# Substitutions in a nanobody designed against an archaeal LysR family transcriptional regulator

Target sequence: MKLKPKFKLWLEMDGKPIIGEGKADLLMEIYETGSLSAAARNLNISYRHAHEMVSELNERCGMEIIATEVGGASGGGTRLTKKGRKLVESYLAMKDGLENWLESQTI

Starting nanobody (numbered sequentially, as is the target): QVQLQESGGGLVQAGGSLRLSCAVSGIDSDFYSAYWYRQAPGKQRELVAIIFTNGIIMYADSAKGRFTISRDNTKNTVYLQMDNLKPEDTAVYYCNAFYLGRNYWGQGTQVTVSS

Backbone model:
């Protein structure tokens, strides 16, 4: 019987959870689509739930991770701020690095 | 757009040292994590070392204690210092940058360690 170890990763600040897999997926969908509603649909969650995730993220970080783009009333968009891009990159990079490191280990 | 170029490989006697460099362009040094991998003839590519954007470093068992990964953010360059080299370290060494879910690879630099 061969078992492969797995892990779950989330990042914390001052003891508070900030970002795990769910929020990272949402941020990447926002990055790729430019739309919170499209991101929610792609992840099969309600718009209200996606909006709550964004609000919690901005609140816990104490800064704007996601912002509405200046545009037109008919087109309004959503984007990651520079800090939002760094946050999701930190999560994705740590997850990828730990996965590769774990595969390099003899268990 | 994104380009990685390794250099510093060559022929060295067992017990010797080499320093590999990886010049990165097209990504700001603040935004990518860097990896060194190696691939010996007839073998699968294997991880050597990781340096994250925040400075955390991880090593594969084969590299621990002998190799040191580092980076110079002002030159956007990643290094692998290899000490106490052994014939089994002979491989093509590849630099890799991980950025927003994508991996970018250099072409590799040959390291050959003679007995």
């Amino acid at each position: 019987m061969k078992l492969k170890p797995k892990f779950k990763l989330w990042l914390e600040m001052d003891g508070k959870p900030i970002i795990g897999e769910g929020k990272a997926d949402l941020l990447m969908e926002i990055y790729e689509t430019g739309s919170l509603s499209a991101a929610a649909r792609n992840l099969n969650i309600s718009y209200r739930h996606a909006h709550e995730m964004v609000s919690e993220l901005n609140e816990r970080c104490g800064m704007e991770i996601i912002a509405t783009e200046v545009g037109g009333a008919s087109g309004g968009g959503t984007r990651l701020t520079k800090k939002g891009r760094k946050l999701v990159e930190s999560y994705l990079a740590m997850k990828d690095g730990l996965e590769n490191w774990l595969e390099s280990q003899t268990i | 757009q994104v380009q990685l170029q390794e250099s510093g490989g060559g022929l060295v006697q067992a017990g010797g040292s080499l320093r590999l460099s990886c010049a990165v362009s097209g990504i700001d040094s603040d935004f990518y994590s860097a990896y060194w991998y190696r691939q010996a003839p007839g073998k699968q590519r294997e991880l050597v070392a990781i340096i994250f954007t925040n400075g955390i470093i991880m090593y594969a068992d084969s590299a621990k204690g002998r190799f040191t990964i580092s980076r110079d953010n002002t030159k956007n360059t990643v290094y692998l210092q290899m000490d106490n080299l052994k014939p089994e370290d002979t491989a093509v060494y590849y630099c890799n940058a991980f950025y927003l879910g994508r991996n970018y690879w250099g072409q590799g630099t040959q390291v050959t360690v003679s007995s």

Structures and outcomes alike are computed: each effect is judged from a predicted interface, with no laboratory measurement.

## Gly101→Val

Substituting valine for Gly101 in the binder's CDR3 is predicted to diminish binding. Glycine only grazes the target's Leu92, whereas valine packs against it, so the contacts do not explain the loss. The loop may need glycine's backbone freedom. The starting design remains the current lead.

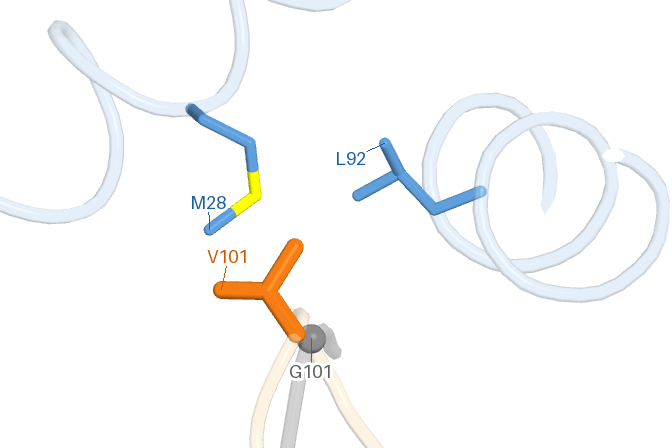
Gly101→Val near the target's Met28 and Leu92, with the old side chain gray, the new one orange and target residues blue. These views use one predicted model apiece and draw its polar contacts as dashes; only those that persist from model to model count as bonds in the text.

## Tyr99→Lys

Lysine at CDR3 position 99 leaves predicted binding about the same. The tyrosine lies at the fringe of the target's Arg85 and Glu89, and lysine merely brushes Glu89. Binder Tyr35 also loses its packing against target Asn100, at little apparent cost. The current lead keeps Tyr99.

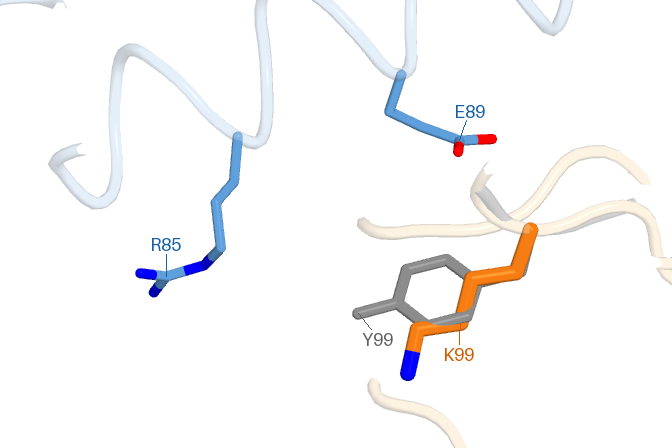
Tyr99→Lys beside the target's Arg85 and Glu89.

## Ser29→Asp

This CDR1 substitution is expected to enhance affinity, and the variant becomes the current lead. Neither side chain holds a steady contact with the target. Elsewhere, binder Phe31 gains packing against target Glu89, while binder Tyr35 loses it against target Asn100. The benefit may be indirect, or may reflect added negative charge near the target's basic Lys82, Arg85 and Lys86.

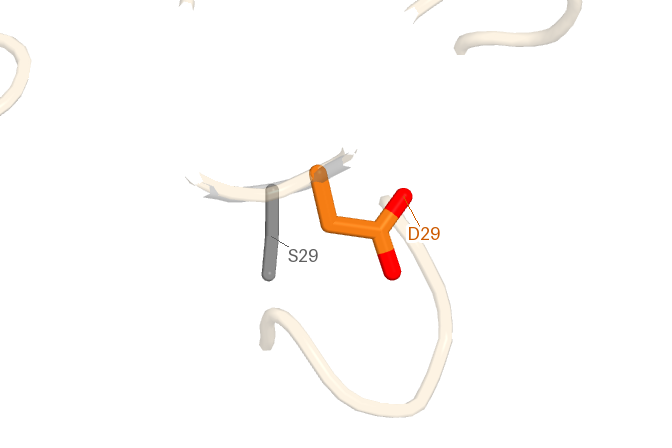
Ser29→Asp, with no target residue near enough to be drawn.

## Asp30→Lys/Phe31→Leu/Phe98→Leu

Together, these substitutions are predicted to be severely damaging and are not kept. The variant cannot be placed on the target with confidence. In the current lead, CDR1 Asp30 has no steady partner, its neighbor Phe31 rests on the target's Lys82, Lys86 and Glu89, and CDR3 Phe98 covers the target's Leu92, Ala93 and Asp96. Removing two rings and reversing a charge could each do harm, and this variant cannot separate them.

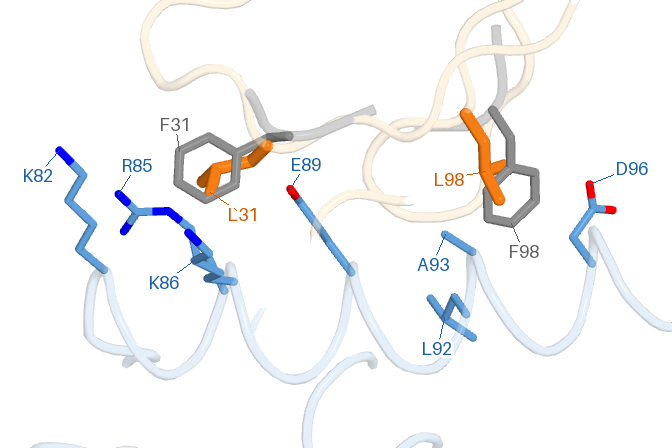
Phe31→Leu and Phe98→Leu with the target's Lys82, Lys86, Glu89, Leu92, Ala93 and Asp96.

## Tyr35→Phe

Predicted binding is weaker with phenylalanine at CDR1 position 35, so tyrosine stays. Tyrosine hydrogen-bonds to the target's Asp96 and to the backbone of Gly97. Phenylalanine still packs on Gly97 but, lacking the hydroxyl, makes neither bond. This suggests that a purely nonpolar ring is a poor neighbor for these polar groups.

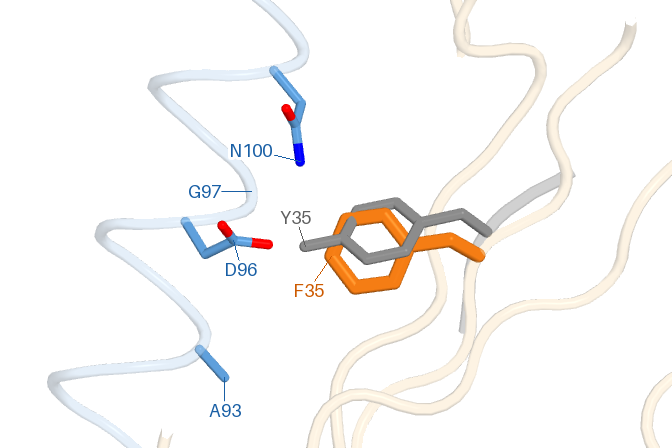
Tyr35→Phe facing the target's Asp96, Gly97 and Asn100.

## Phe31→Lys/Phe52→Leu/Leu100→His

This combination is expected to reduce affinity sharply, and the current lead stands. No reliable bound arrangement emerges, so only the old contacts can be read. Besides Phe31, the variant gives up CDR2 Phe52, which lies on the target's Ala93, Met94 and Gly97, and CDR3 Leu100, which meets the target's Tyr31 and Glu89. Disturbing three packing sites plausibly explains the result, though no one substitution can be blamed.

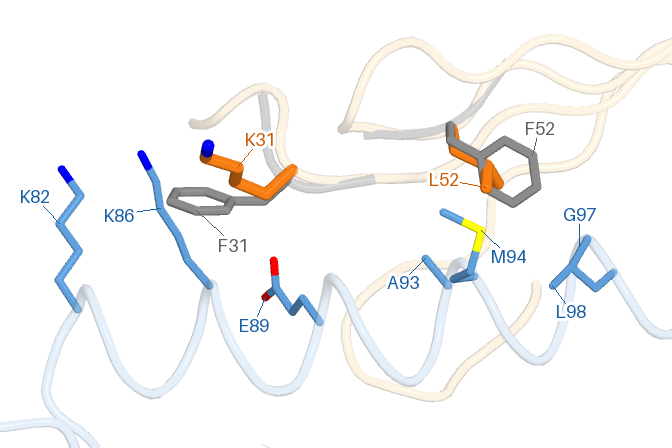
Phe31→Lys and Phe52→Leu, overlaid on the earlier design's pose, with the target's Lys82, Lys86, Glu89, Ala93, Met94 and Gly97.

## Asp30→Ser

Serine at CDR1 position 30 is predicted to be tolerated, with essentially no change in binding. Like the current lead's aspartate, it has no steady target contact. A new hydrogen bond from binder Tyr99 to target Arg85 brings no clear gain. Asp30 is retained, although its charge appears dispensable here.

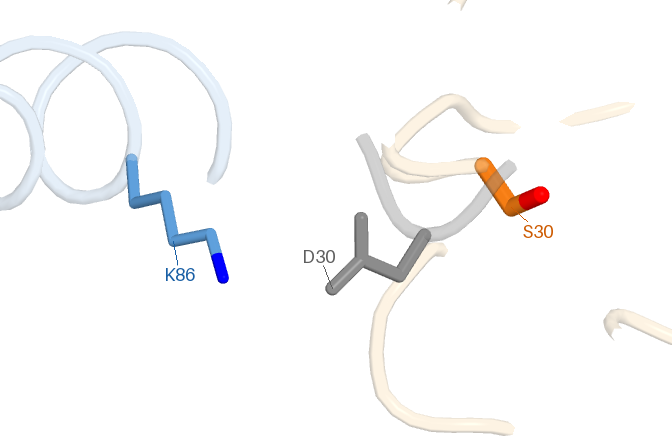
Asp30→Ser near the target's Lys86.

## Phe31→Leu

On its own, leucine at binder position 31 makes predicted binding much weaker. Phenylalanine spans the target's Lys82, Lys86 and Glu89, while leucine reaches only Lys86. Long charged side chains have hydrocarbon stems, which a broad ring can probably cover better than a smaller, branched group. Phe31 stays, and its loss may be enough to account for the earlier result with Asp30→Lys/Phe31→Leu/Phe98→Leu.

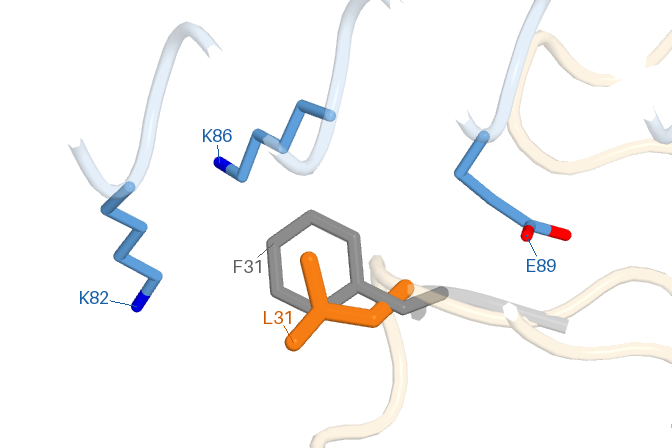
Phe31→Leu against the target's Lys82, Lys86 and Glu89.

## Met58→Leu/Leu100→Met/Asn103→His

These substitutions are together predicted to boost binding, and all three enter the current lead. In CDR2, Leu58 keeps methionine's contact with the target's Trp101 but gives up the one with target Leu98.

In CDR3, the old Leu100 packs on the target's Tyr31 and Glu89. The longer, more flexible methionine packs on target Met28, Tyr31, Arg85 and Val88, and its backbone hydrogen-bonds to Glu89. His103 packs against and hydrogen-bonds to target Asp96, which asparagine scarcely reaches. Binder Tyr35 also regains contact with target Asn100. The broader CDR3 contacts are a plausible source of the gain, but no substitution is tested alone.

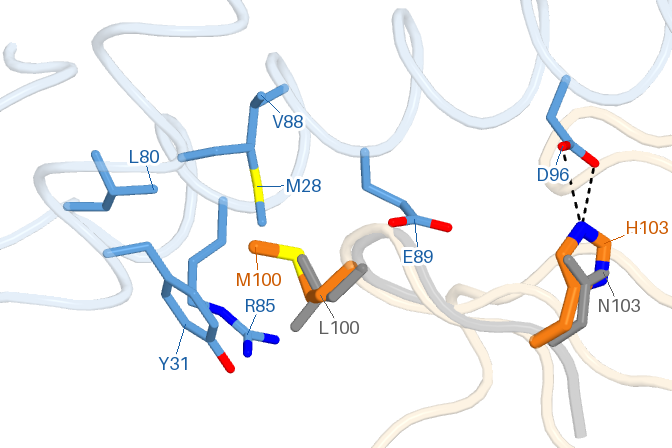
Leu100→Met and Asn103→His with the target's Met28, Tyr31, Arg85, Val88, Glu89 and Asp96.

## Tyr32→Glu/Ser33→Lys/Tyr59→Asn

Predicted binding falls steeply with this set, which is not adopted. The variant has no dependable placement on the target. In the current lead, CDR1 Tyr32 and Ser33 lightly touch the target's Glu89, and Ser33 also grazes Ala93. CDR2 Tyr59 hydrogen-bonds to target Trp101 through its backbone, which asparagine could in principle also do. These modest contacts do not explain so large a loss. New charges at the interface or altered loop shapes may be responsible.

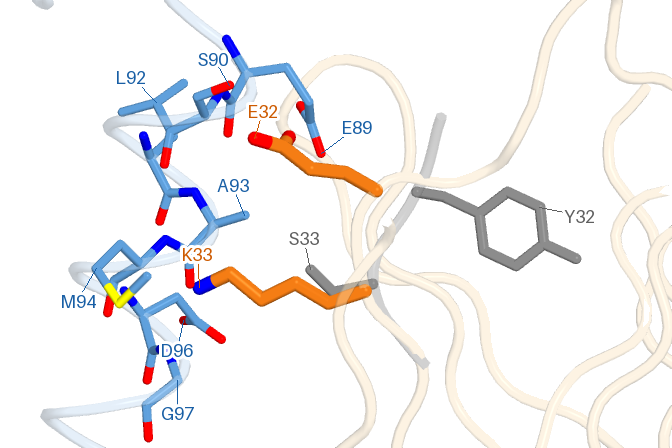
Tyr32→Glu and Ser33→Lys, overlaid on the earlier design's pose, near the target's Glu89 and Ala93.

## Phe52→Pro

Proline at CDR2 position 52 is expected to reduce affinity greatly, so Phe52 is kept. The phenyl ring lies on the target's Ala93, Met94 and Gly97, where alanine and glycine leave room for a flat group to approach the helix. Proline makes no steady contact and may also distort the loop. The effect spreads to binder Tyr35, which loses its hold on target Gly97 and Asn100.

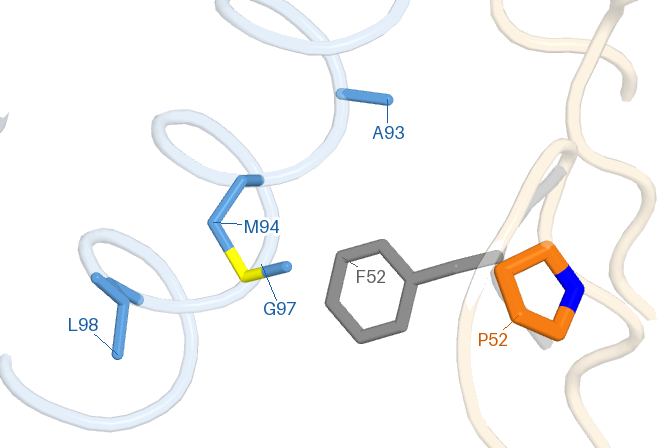
Phe52→Pro opposite the target's Ala93, Met94, Gly97 and Leu98.

## Tyr35→His

Histidine at binder position 35 is predicted to be tolerated, with no clear gain or loss. It only skims the target's Asp96 and Asn100, giving up tyrosine's hydrogen bonds, while binder Met100 gains packing on target Glu89. Those bonds therefore seem not to be essential. Given the phenylalanine result, ring polarity may be what matters, or the added packing may compensate. The current lead keeps tyrosine.

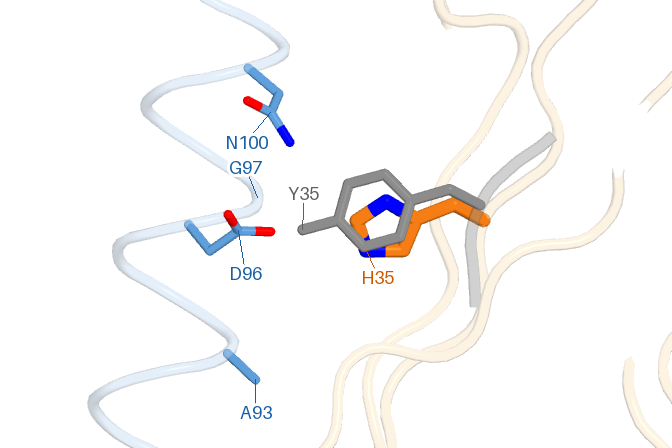
Tyr35→His beside the target's Asp96, Gly97 and Asn100.

## Met100→Lys

Lysine at CDR3 position 100 is predicted to diminish binding, and methionine is retained. Lysine keeps the backbone bond to the target's Glu89, packs on Glu89 and Tyr31, and adds a hydrogen bond to Tyr31. However, it loses methionine's packing on target Met28, Arg85 and Val88, and brings a positive charge close to Arg85. Lost nonpolar contact and repulsion probably outweigh the new bond.

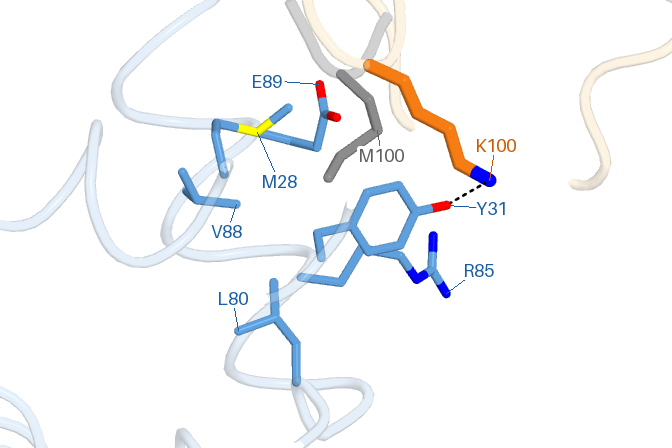
Met100→Lys among the target's Met28, Tyr31, Arg85, Val88 and Glu89.

## Phe98→Leu

Tested alone, this CDR3 substitution is predicted to be highly damaging, so Phe98 stays. Leucine still meets the target's Ala93 and Asp96 but no longer packs on Leu92. As at binder position 31, hydrophobicity alone seems insufficient: the ring's reach and flat shape appear necessary to cover this stretch of helix.

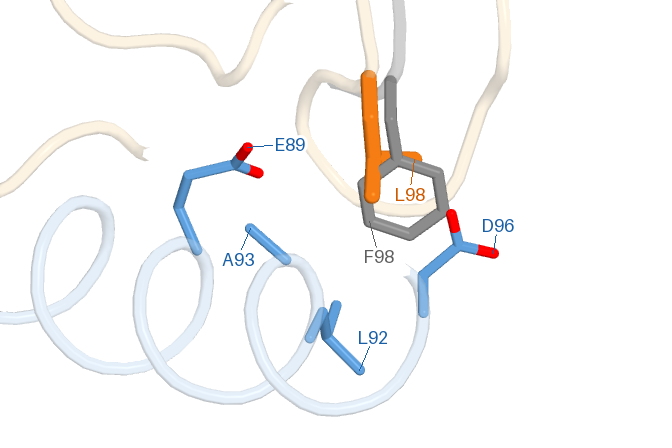
Phe98→Leu against the target's Leu92, Ala93 and Asp96.

## Asp28→Ile

Predicted binding is stronger with isoleucine at CDR1 position 28, and this variant becomes the current lead. Neither residue makes steady contact with the target, so direct interactions do not explain the gain. Isoleucine might favor a loop shape that presents neighboring residues better.

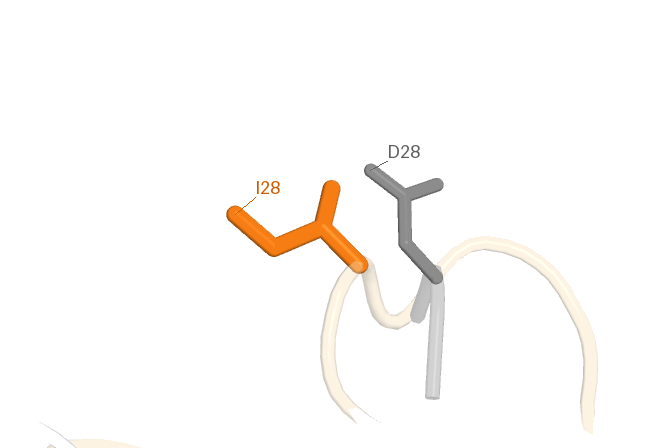
Asp28→Ile, with no target residue close enough to be shown.

## Leu58→Tyr

Tyrosine at CDR2 position 58 is expected to reduce affinity severely and is not carried forward. Leucine packs on the target's Trp101, whereas tyrosine finds no steady partner. Binder Tyr35 loses its contacts with target Gly97 and Asn100, and binder Arg102 forms a new salt bridge with target Glu32. These distant changes suggest that the bulkier ring shifts the whole nanobody on the target.

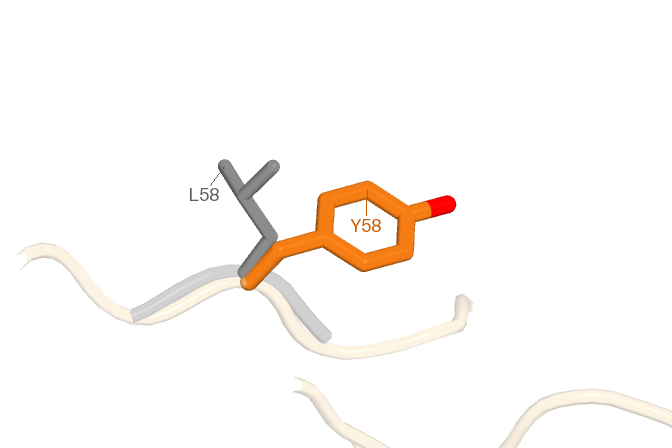
Leu58→Tyr, with the old binder overlaid on the new pose and no target residue near enough to be drawn.

## The resulting design

The best design overall carries Asp28→Ile/Ser29→Asp/Met58→Leu/Leu100→Met/Asn103→His. Its predicted binding is far stronger than that of the starting nanobody, and its interface is modelled with confidence. In this complex, binder Asp29 and Asp30 form salt bridges with target Arg85 and Lys82, respectively.

Final sequence: QVQLQESGGGLVQAGGSLRLSCAVSGIIDDFYSAYWYRQAPGKQRELVAIIFTNGIILYADSAKGRFTISRDNTKNTVYLQMDNLKPEDTAVYYCNAFYMGRHYWGQGTQVTVSS

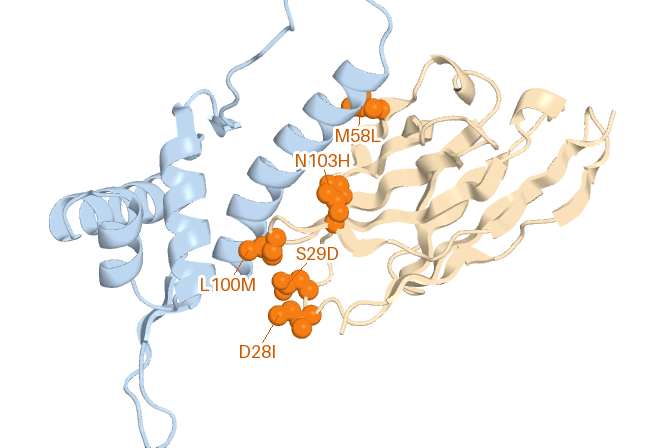
The final complex, with the target pale blue, the binder pale orange and the side chains that differ from the start as orange spheres.

## What this target wants from a binder

The predictions favor a binder that covers the helical surface from target Lys82 to Trp101 with well-fitted rings. Three binder phenylalanines appear to carry the interface: Phe31 on the target's Lys82, Arg85, Lys86 and Glu89; Phe98 on Leu92, Ala93 and Asp96; and Phe52 on Ala93, Met94 and Gly97.

Around them, the predictions favor a polar ring, tyrosine or histidine, at binder position 35 near target Asp96. They favor an uncharged, flexible chain such as methionine at 100, beside target Tyr31 and Val88, and leucine or methionine at 58, against target Trp101. Histidine at 103 offers Asp96 another partner, although its individual value is untested. Ile28 and Asp29 help in the binder's CDR1, possibly indirectly, while positions 30 and 99 accept the serine and lysine tried there.

The binder substitutions predicted to be worth avoiding are leucine at 31 or 98, proline at 52, tyrosine at 58, phenylalanine at 35, valine at 101, and lysine at 100, where its charge approaches the target's Arg85.